# Reading a minibinder interface on a DUF6884 protein

A phenylalanine sits near the start of a helix, just after a glycine, an isoleucine and another glycine. It is the landmark of this site on a DUF6884 domain-containing protein from Haloferacales, where greasy side chains lie among arginines and lysines.

Target sequence: MPSLLVQSCSATKNQVTKPTPAIEVYDGYFFRIIKKAMREGKFRSDLDFCILSAEHGILDPEDEITTYDRRMTAERAAELCGPVSSELQSRHENSDYETIILNLGNVYEMAVDGLSEEETVHVKSIDGDGIGFKGRQLKTLIRSDSLVEEAV

Starting binder, 78 residues: GEEVERLVEYFRRRIEWFKRRARTEELRRAIQNFEYAFEFLLEAVESEEDFFRQYPLVYRVNREVEAEYRREQRRLRQ

Co-folded model of the target and the binder:
């Protein structure tokens, strides 16, 4: 059964003037970890990936966007909560995800609060006391070669 | 380049300096967080320009270690 990774967008972005796939626009720390796994052919085949954008809501990595400078505020997260929670629930219903995995900043978590009220979907967050710990957990989670040293 | 190599060596020596002096779990966790962030930054960058684009993260997490060290030092003077 697949799982779904939901990654909040990064403030660090490539500057683009034409519509460009979202995965190519975001250039922050977590996105570099994700893109490295993809580039090396090591991103798990049983893990879907989507992006939570302060401007756009839920994006697929191939959805075309332009560079924007919108910060996720508590007010914006509240505006997005309904649509974002509904979209994630719909994706779960369509794909029967084992788990929806969140790697979100605190304010971004407010945009998915409606998802925690659904008892039919298993949701967990990448935990870590700091960005380094979160990066380690993310890398381990997304890569097919993370357990190479652990025998079956 | 040469400038990046010097910065990498500087931060590696800095990490070891803190490790030798850490007496609290809070400081040890802060050091470990910095190590993970720095290690993954180095693995992810493909150029000198990449390194410097990500440098503000290294600086911020280093400041967190320094703040925890000062907190530990203040407590030890008590």
């Amino acid at each position: 059964m697949p799982s779904l990774l939901v990654q909040s967008c990064s403030a660090t972005k490539n500057q683009v003037t034409k519509p460009t796939p979202a995965i190519e626009v975001y250039d922050g720390y977590f996105f570099r970890i994700i893109k490295k796994a993809m580039r090396e052919g090591k991103f798990r085949s049983d893990l879907d990936f989507c992006i939570l954008s302060a401007e756009h809501g839920i994006l697929d990595p191939e959805d075309e966007i332009t560079t924007y400078d919108r910060r996720m505020t508590a007010e914006r997260a509240a505006e997005l909560c309904g649509p974002v929670s509904s979209e994630l629930q719909s994706r779960h219903e369509n794909s029967d995800y084992e788990t929806i995995i969140l790697n979100l900043g605190n304010v971004y978590e407010m945009a998915v609060d409606g998802l925690s009220e659904e008892e039919t979907v298993h949701v967990k967050s990448i935990d870590g006391d700091g960005i380094g710990f979160k990066g380690r957990q993310l890398k381990t989670l997304i890569r097919s070669d993370s357990l190479v040293e652990e025998a079956v | 380049g040469e400038e990046v190599e010097r910065l990498v060596e500087y931060f590696r020596r800095r990490i070891e300096w803190f490790k030798r002096r850490a007496r609290t779990e809070e400081l040890r966790r802060a050091i470990q967080n910095f190590e993970y962030a720095f290690e993954f930054l180095l693995e992810a960058v493909e150029s000198e320009e990449d390194f410097f684009r990500q440098y503000p993260l290294v600086y911020r997490v280093n400041r967190e270690v320094e703040a925890e060290y000062r907190r530990e030092q203040r407590r030890l003077r008590q």

The binder's second helix runs from that phenylalanine, the target's F133, toward the target's K36, while its third helix lies near the target's D27, Y29 and R32. Every structure and effect here comes from a computer model's assessment of the interface, not from measurement. Each step is made on the best design so far and compared with it, and only predicted gains carry forward.

## Step 1: E to I at position 43, L to P at position 57

This pair is predicted to bind far more weakly. The binder's E43 gives up a salt bridge to the target's K139, and position 57 no longer rests against the target's Y29 and hardly reaches I131. Proline may also distort the third helix, but neither mutation can be blamed alone.

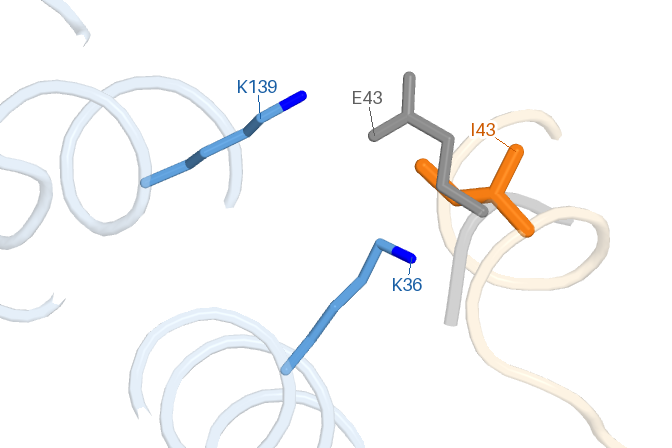
E to I at position 43, with the old side chain gray, the new one orange, and target K36 and K139 blue. Dashes in these pictures mark polar contacts in a single prediction; only those that persist from model to model count as bonds in the text.

## Step 2: R to W at position 29, N to F at position 33

Two aromatics on the second helix bring a large predicted loss. Beforehand, the binder's R29 pairs with the target's D129, and its N33 hydrogen-bonds to the target backbone at I131, G132 and F133. Neither replacement offers the same chemistry, and the variant cannot be placed reliably.

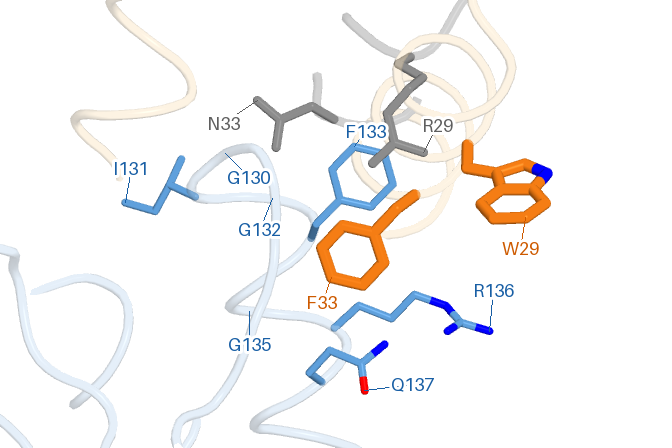
R to W at position 29 and N to F at position 33, overlaid on the earlier pose near target G130 through F133.

## Step 3: A to L at position 37

With leucine, the design is predicted to bind more tightly. Alanine on the second helix only grazes the target, whereas leucine settles against the target's Y29 and I131, probably filling a hydrophobic gap. The binder's L41 now meets Y29 too. The mutation is kept.

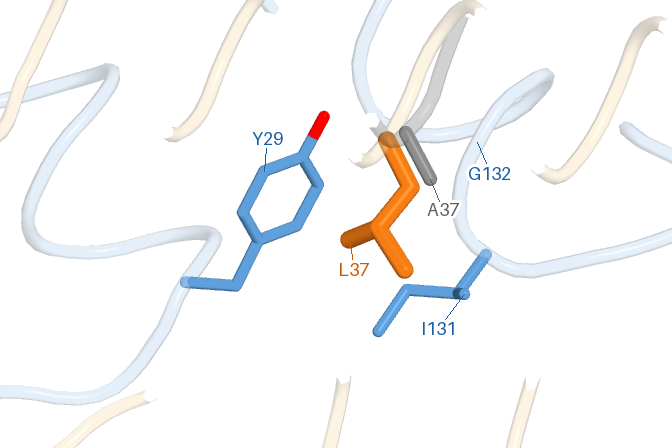
A to L at position 37, with target Y29, I131 and G132.

## Step 4: Y to E at position 36

Glutamate leaves predicted binding about level. This second-helix position trades contact with the target's F133 for salt bridges to R136 and K139, while nearby packing shifts. The new charge pairing may simply offset the lost aromatic surface.

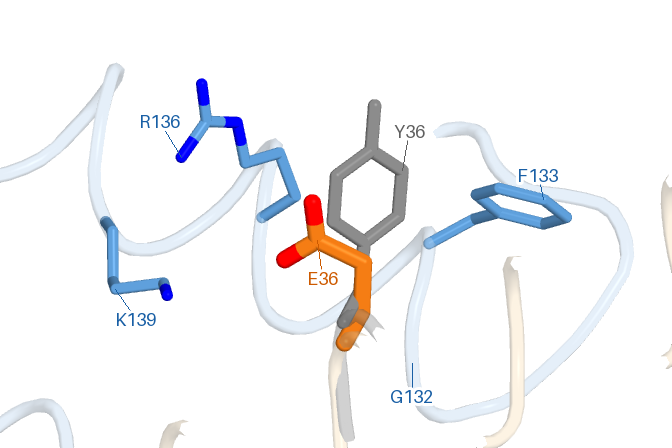
Y to E at position 36, with target F133, R136 and K139.

## Step 5: F to L at position 18

The smaller side chain gives a predicted gain. Neither residue touches the target steadily from the first helix, so the effect is presumably indirect. The binder's F40 picks up the target's R32, I33 and K36 but leaves G135. Meanwhile, the binder's Y36 loses its hydrogen bond and its L37 slips off the target's I131. These mixed changes offer no clear explanation. L18 carries forward.

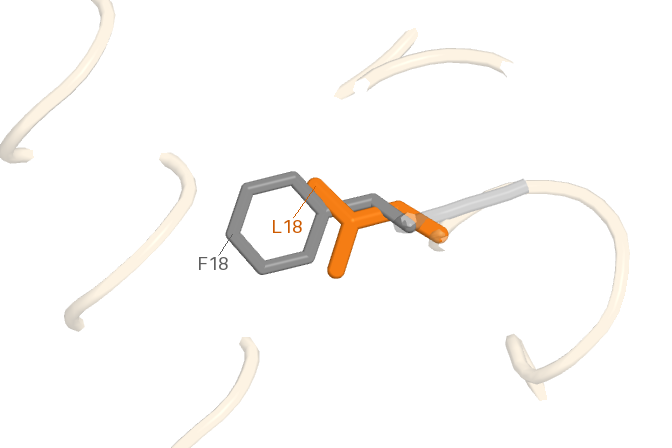
F to L at position 18, with no target residue close enough to draw.

## Step 6: N to R at position 33

Arginine here is predicted to bind far more weakly, and no dependable complex emerges. Asparagine's short amide suits the exposed backbone where the target's helix begins. A long, positive side chain probably cannot reproduce that fit.

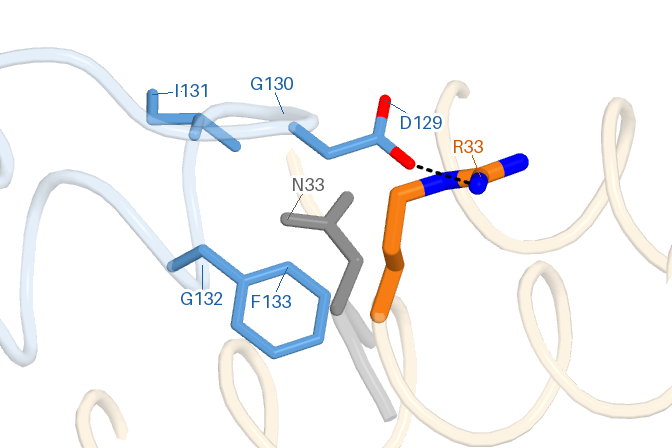
N to R at position 33, with target D129 through F133.

## Step 7: F to M at position 40, L to T at position 41

Together, these second-helix mutations yield a predicted gain. M40 keeps contact with the target's Y29, I33 and K139 but releases R32 and K36, and T41 scarcely reaches Y29. The backbone at binder positions 43 and 44 gains hydrogen bonds to the target's K36 and R39, and A44 nestles against the target's R32. Slimmer side chains may let the helix sit closer, though the credit cannot be divided. Both are kept.

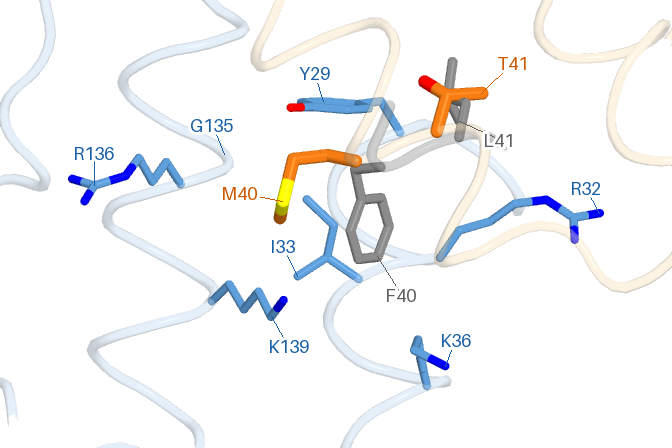
F to M at position 40 and L to T at position 41, with target Y29, I33 and K139.

## Step 8: Q to Y at position 54

Predicted binding hardly moves with tyrosine. On the third helix, glutamine hydrogen-bonds to the backbone of the target's D27 and leans on R32. Tyrosine does both and adds hydrogen bonds to those residues and contact with G28, all without an evident advantage.

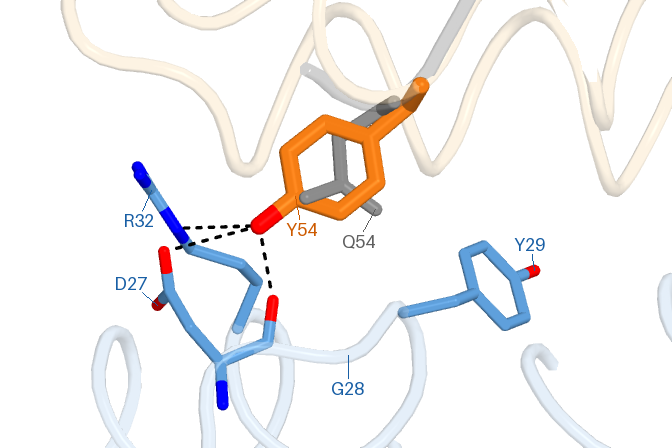
Q to Y at position 54, with target D27, G28 and R32.

## Step 9: Q to M at position 54

Methionine is also predicted to bind about as well. It forfeits the hydrogen bond to the target's D27 and lies against Y29 and R32, so nonpolar contact may compensate.

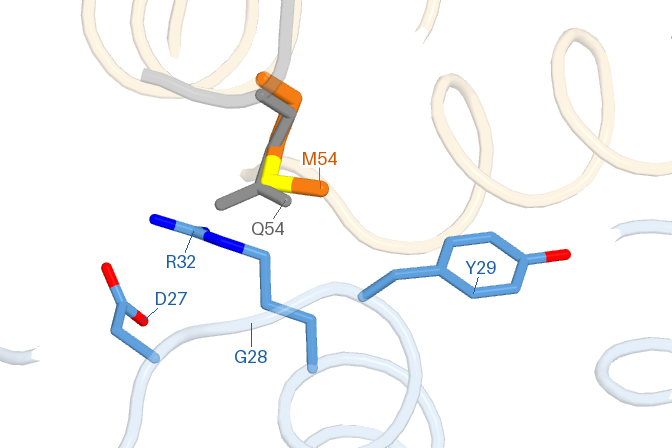
Q to M at position 54, with target D27, Y29 and R32.

## Step 10: N to A at position 33

Trimming to alanine causes a large predicted loss. It still touches the target's F133, but the backbone hydrogen bonds and the contact with G130 vanish. Since small and large replacements both fare badly, asparagine's hydrogen bonding looks like the requirement.

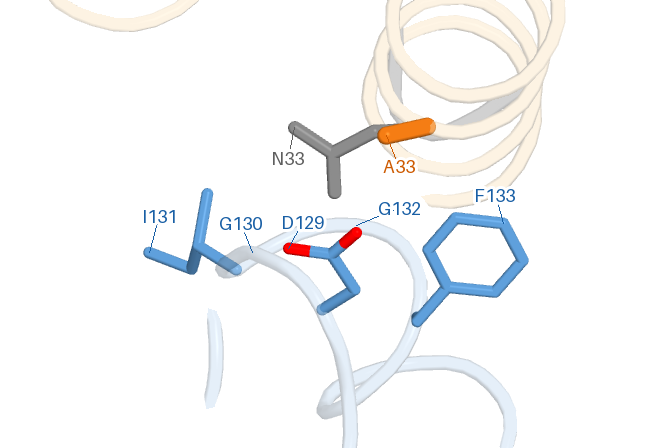
N to A at position 33, with target G130 through F133.

## Step 11: E to D at position 43

The shorter acid makes no appreciable predicted difference. Aspartate preserves the salt bridge to the target's K139 and the backbone hydrogen bond to K36, and adds a salt bridge with K36. Either acid appears to suit these lysines.

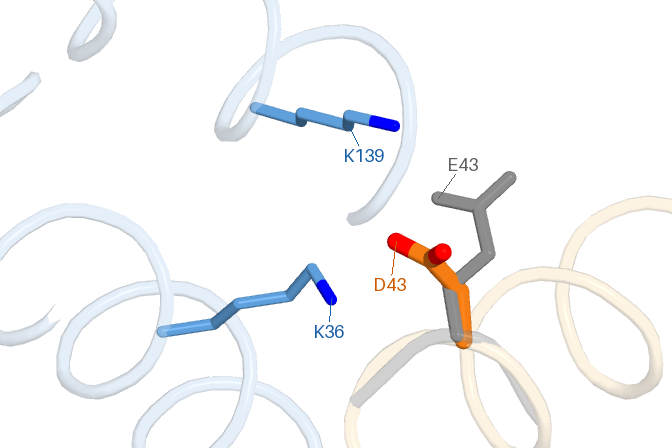
E to D at position 43, with target K36 and K139.

## Step 12: M to W at position 40

The tryptophan variant is predicted to bind more weakly. It retains the target's Y29 and K139 but loses I33, and the binder's E43 drops its backbone hydrogen bond to the target's K36. The bulky ring may prop the helix away, a reading consistent with step 7.

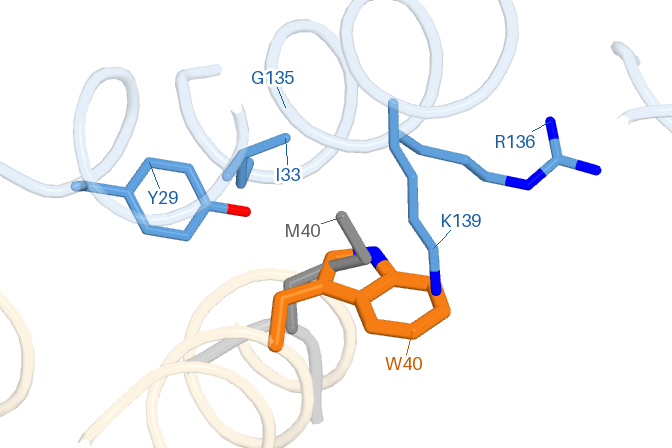
M to W at position 40, with target Y29, I33 and K139.

## Step 13: A to K at position 44

Lysine produces a large predicted loss, leaving the binder's placement uncertain. Alanine, late in the second helix, sits against the target's R32 with a backbone hydrogen bond to R39. Those arginines plausibly repel an added positive charge.

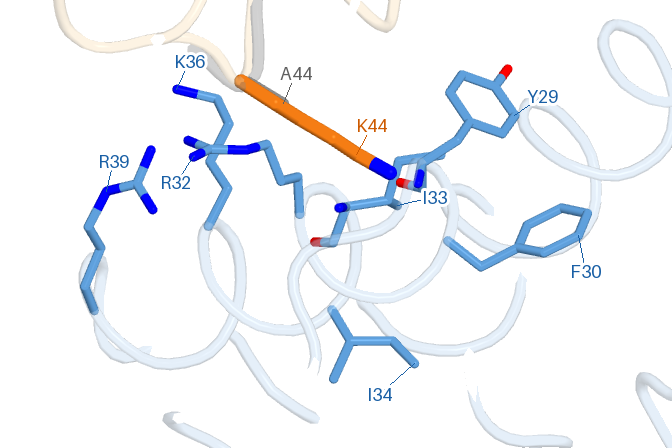
A to K at position 44, overlaid on the earlier pose near target R32, K36 and R39.

## Step 14: R to V at position 29, A to W at position 44

The predicted result for this pair is a draw. V29 replaces the salt bridge to the target's D129 with packing against D129 and F133. W44 still meets the target's R32 but loses the hydrogen bond to R39, and the binder's E46 and D50 lose packing on these arginines. The mutations could mask each other, but room for tryptophan suggests that lysine's problem is charge more than size.

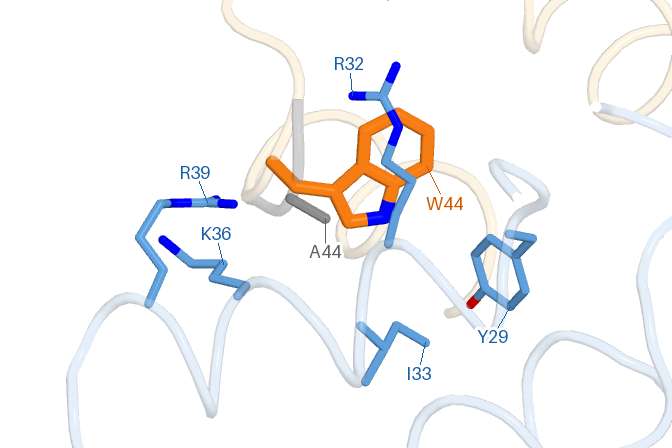
A to W at position 44, with target R32, K36 and R39.

## Step 15: Y to Q at position 36, Q to L at position 54

These two leave predicted binding essentially unchanged. Q36 maintains contact with the target's G132 and F133 and a hydrogen bond to R136. L54 exchanges the target's D27 and R32 for G28 and Y29, again suggesting a tolerant position.

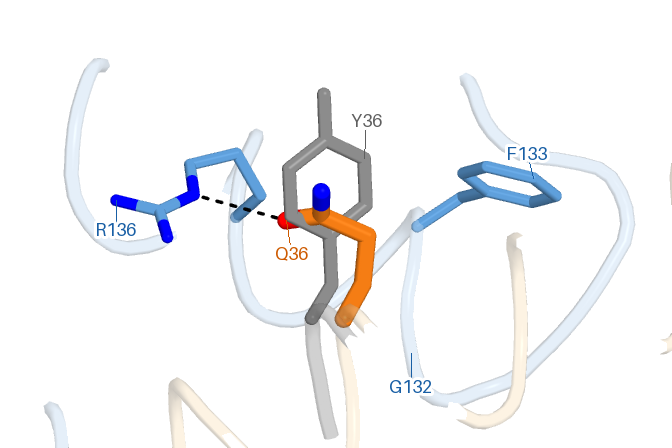
Y to Q at position 36, with target G132, F133 and R136.

## Step 16: Q to I at position 32

Isoleucine brings neither a predicted gain nor a loss. Both side chains rest on the target's F133 from the second helix, and a greasier partner seems to add little.

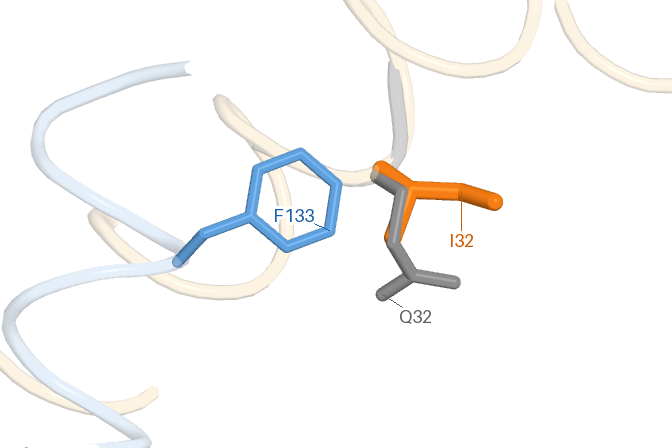
Q to I at position 32, with target F133.

## Step 17: Y to Q at position 36

On its own, glutamine is predicted to bind much as tyrosine does. It still hydrogen-bonds to the target's R136, while the binder's M40 takes over packing against that arginine. The aromatic ring appears dispensable.

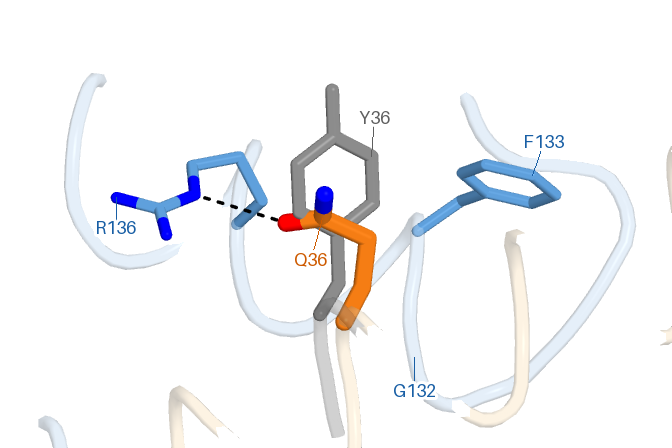
Y to Q at position 36, beside target G132, F133 and R136.

## The resulting design

The best design overall comes from step 7 and is predicted to bind far more tightly than the start, with a confidently modelled interface. It carries F to L at position 18, A to L at position 37, F to M at position 40 and L to T at position 41.

Final sequence: GEEVERLVEYFRRRIEWLKRRARTEELRRAIQNFEYLFEMTLEAVESEEDFFRQYPLVYRVNREVEAEYRREQRRLRQ

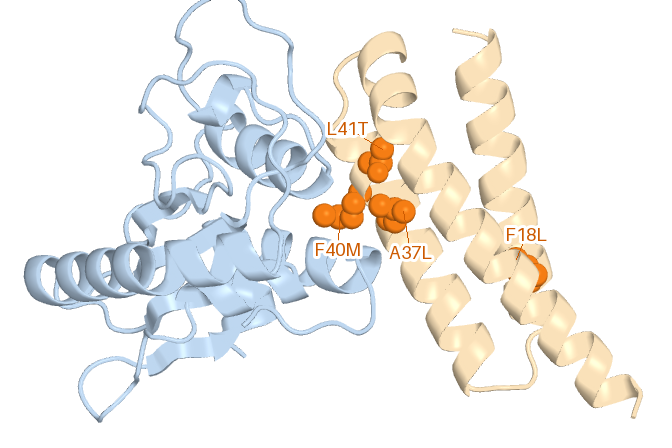
The final complex, with the target pale blue, the binder pale orange, and side chains that differ from the start as orange spheres.

## What this target wants

The predictions most clearly favor asparagine at binder position 33, bonded to the target backbone from I131 to F133. They also favor medium-sized hydrophobic residues around the target's Y29: leucine at 37, methionine at 40 (alongside threonine at 41) and probably leucine at 57. Away from the interface, leucine is preferred to phenylalanine at 18.

Acids at binder positions 43, 46 and 50 complement the target's lysines and arginines, although 46 and 50 are never varied. Positions 32, 36 and 54 accept every replacement tried, with no predicted gain.

The computed results argue against replacing the binder's N33, placing tryptophan at 40 or lysine at 44, and combining loss of the acid at 43 with proline at 57.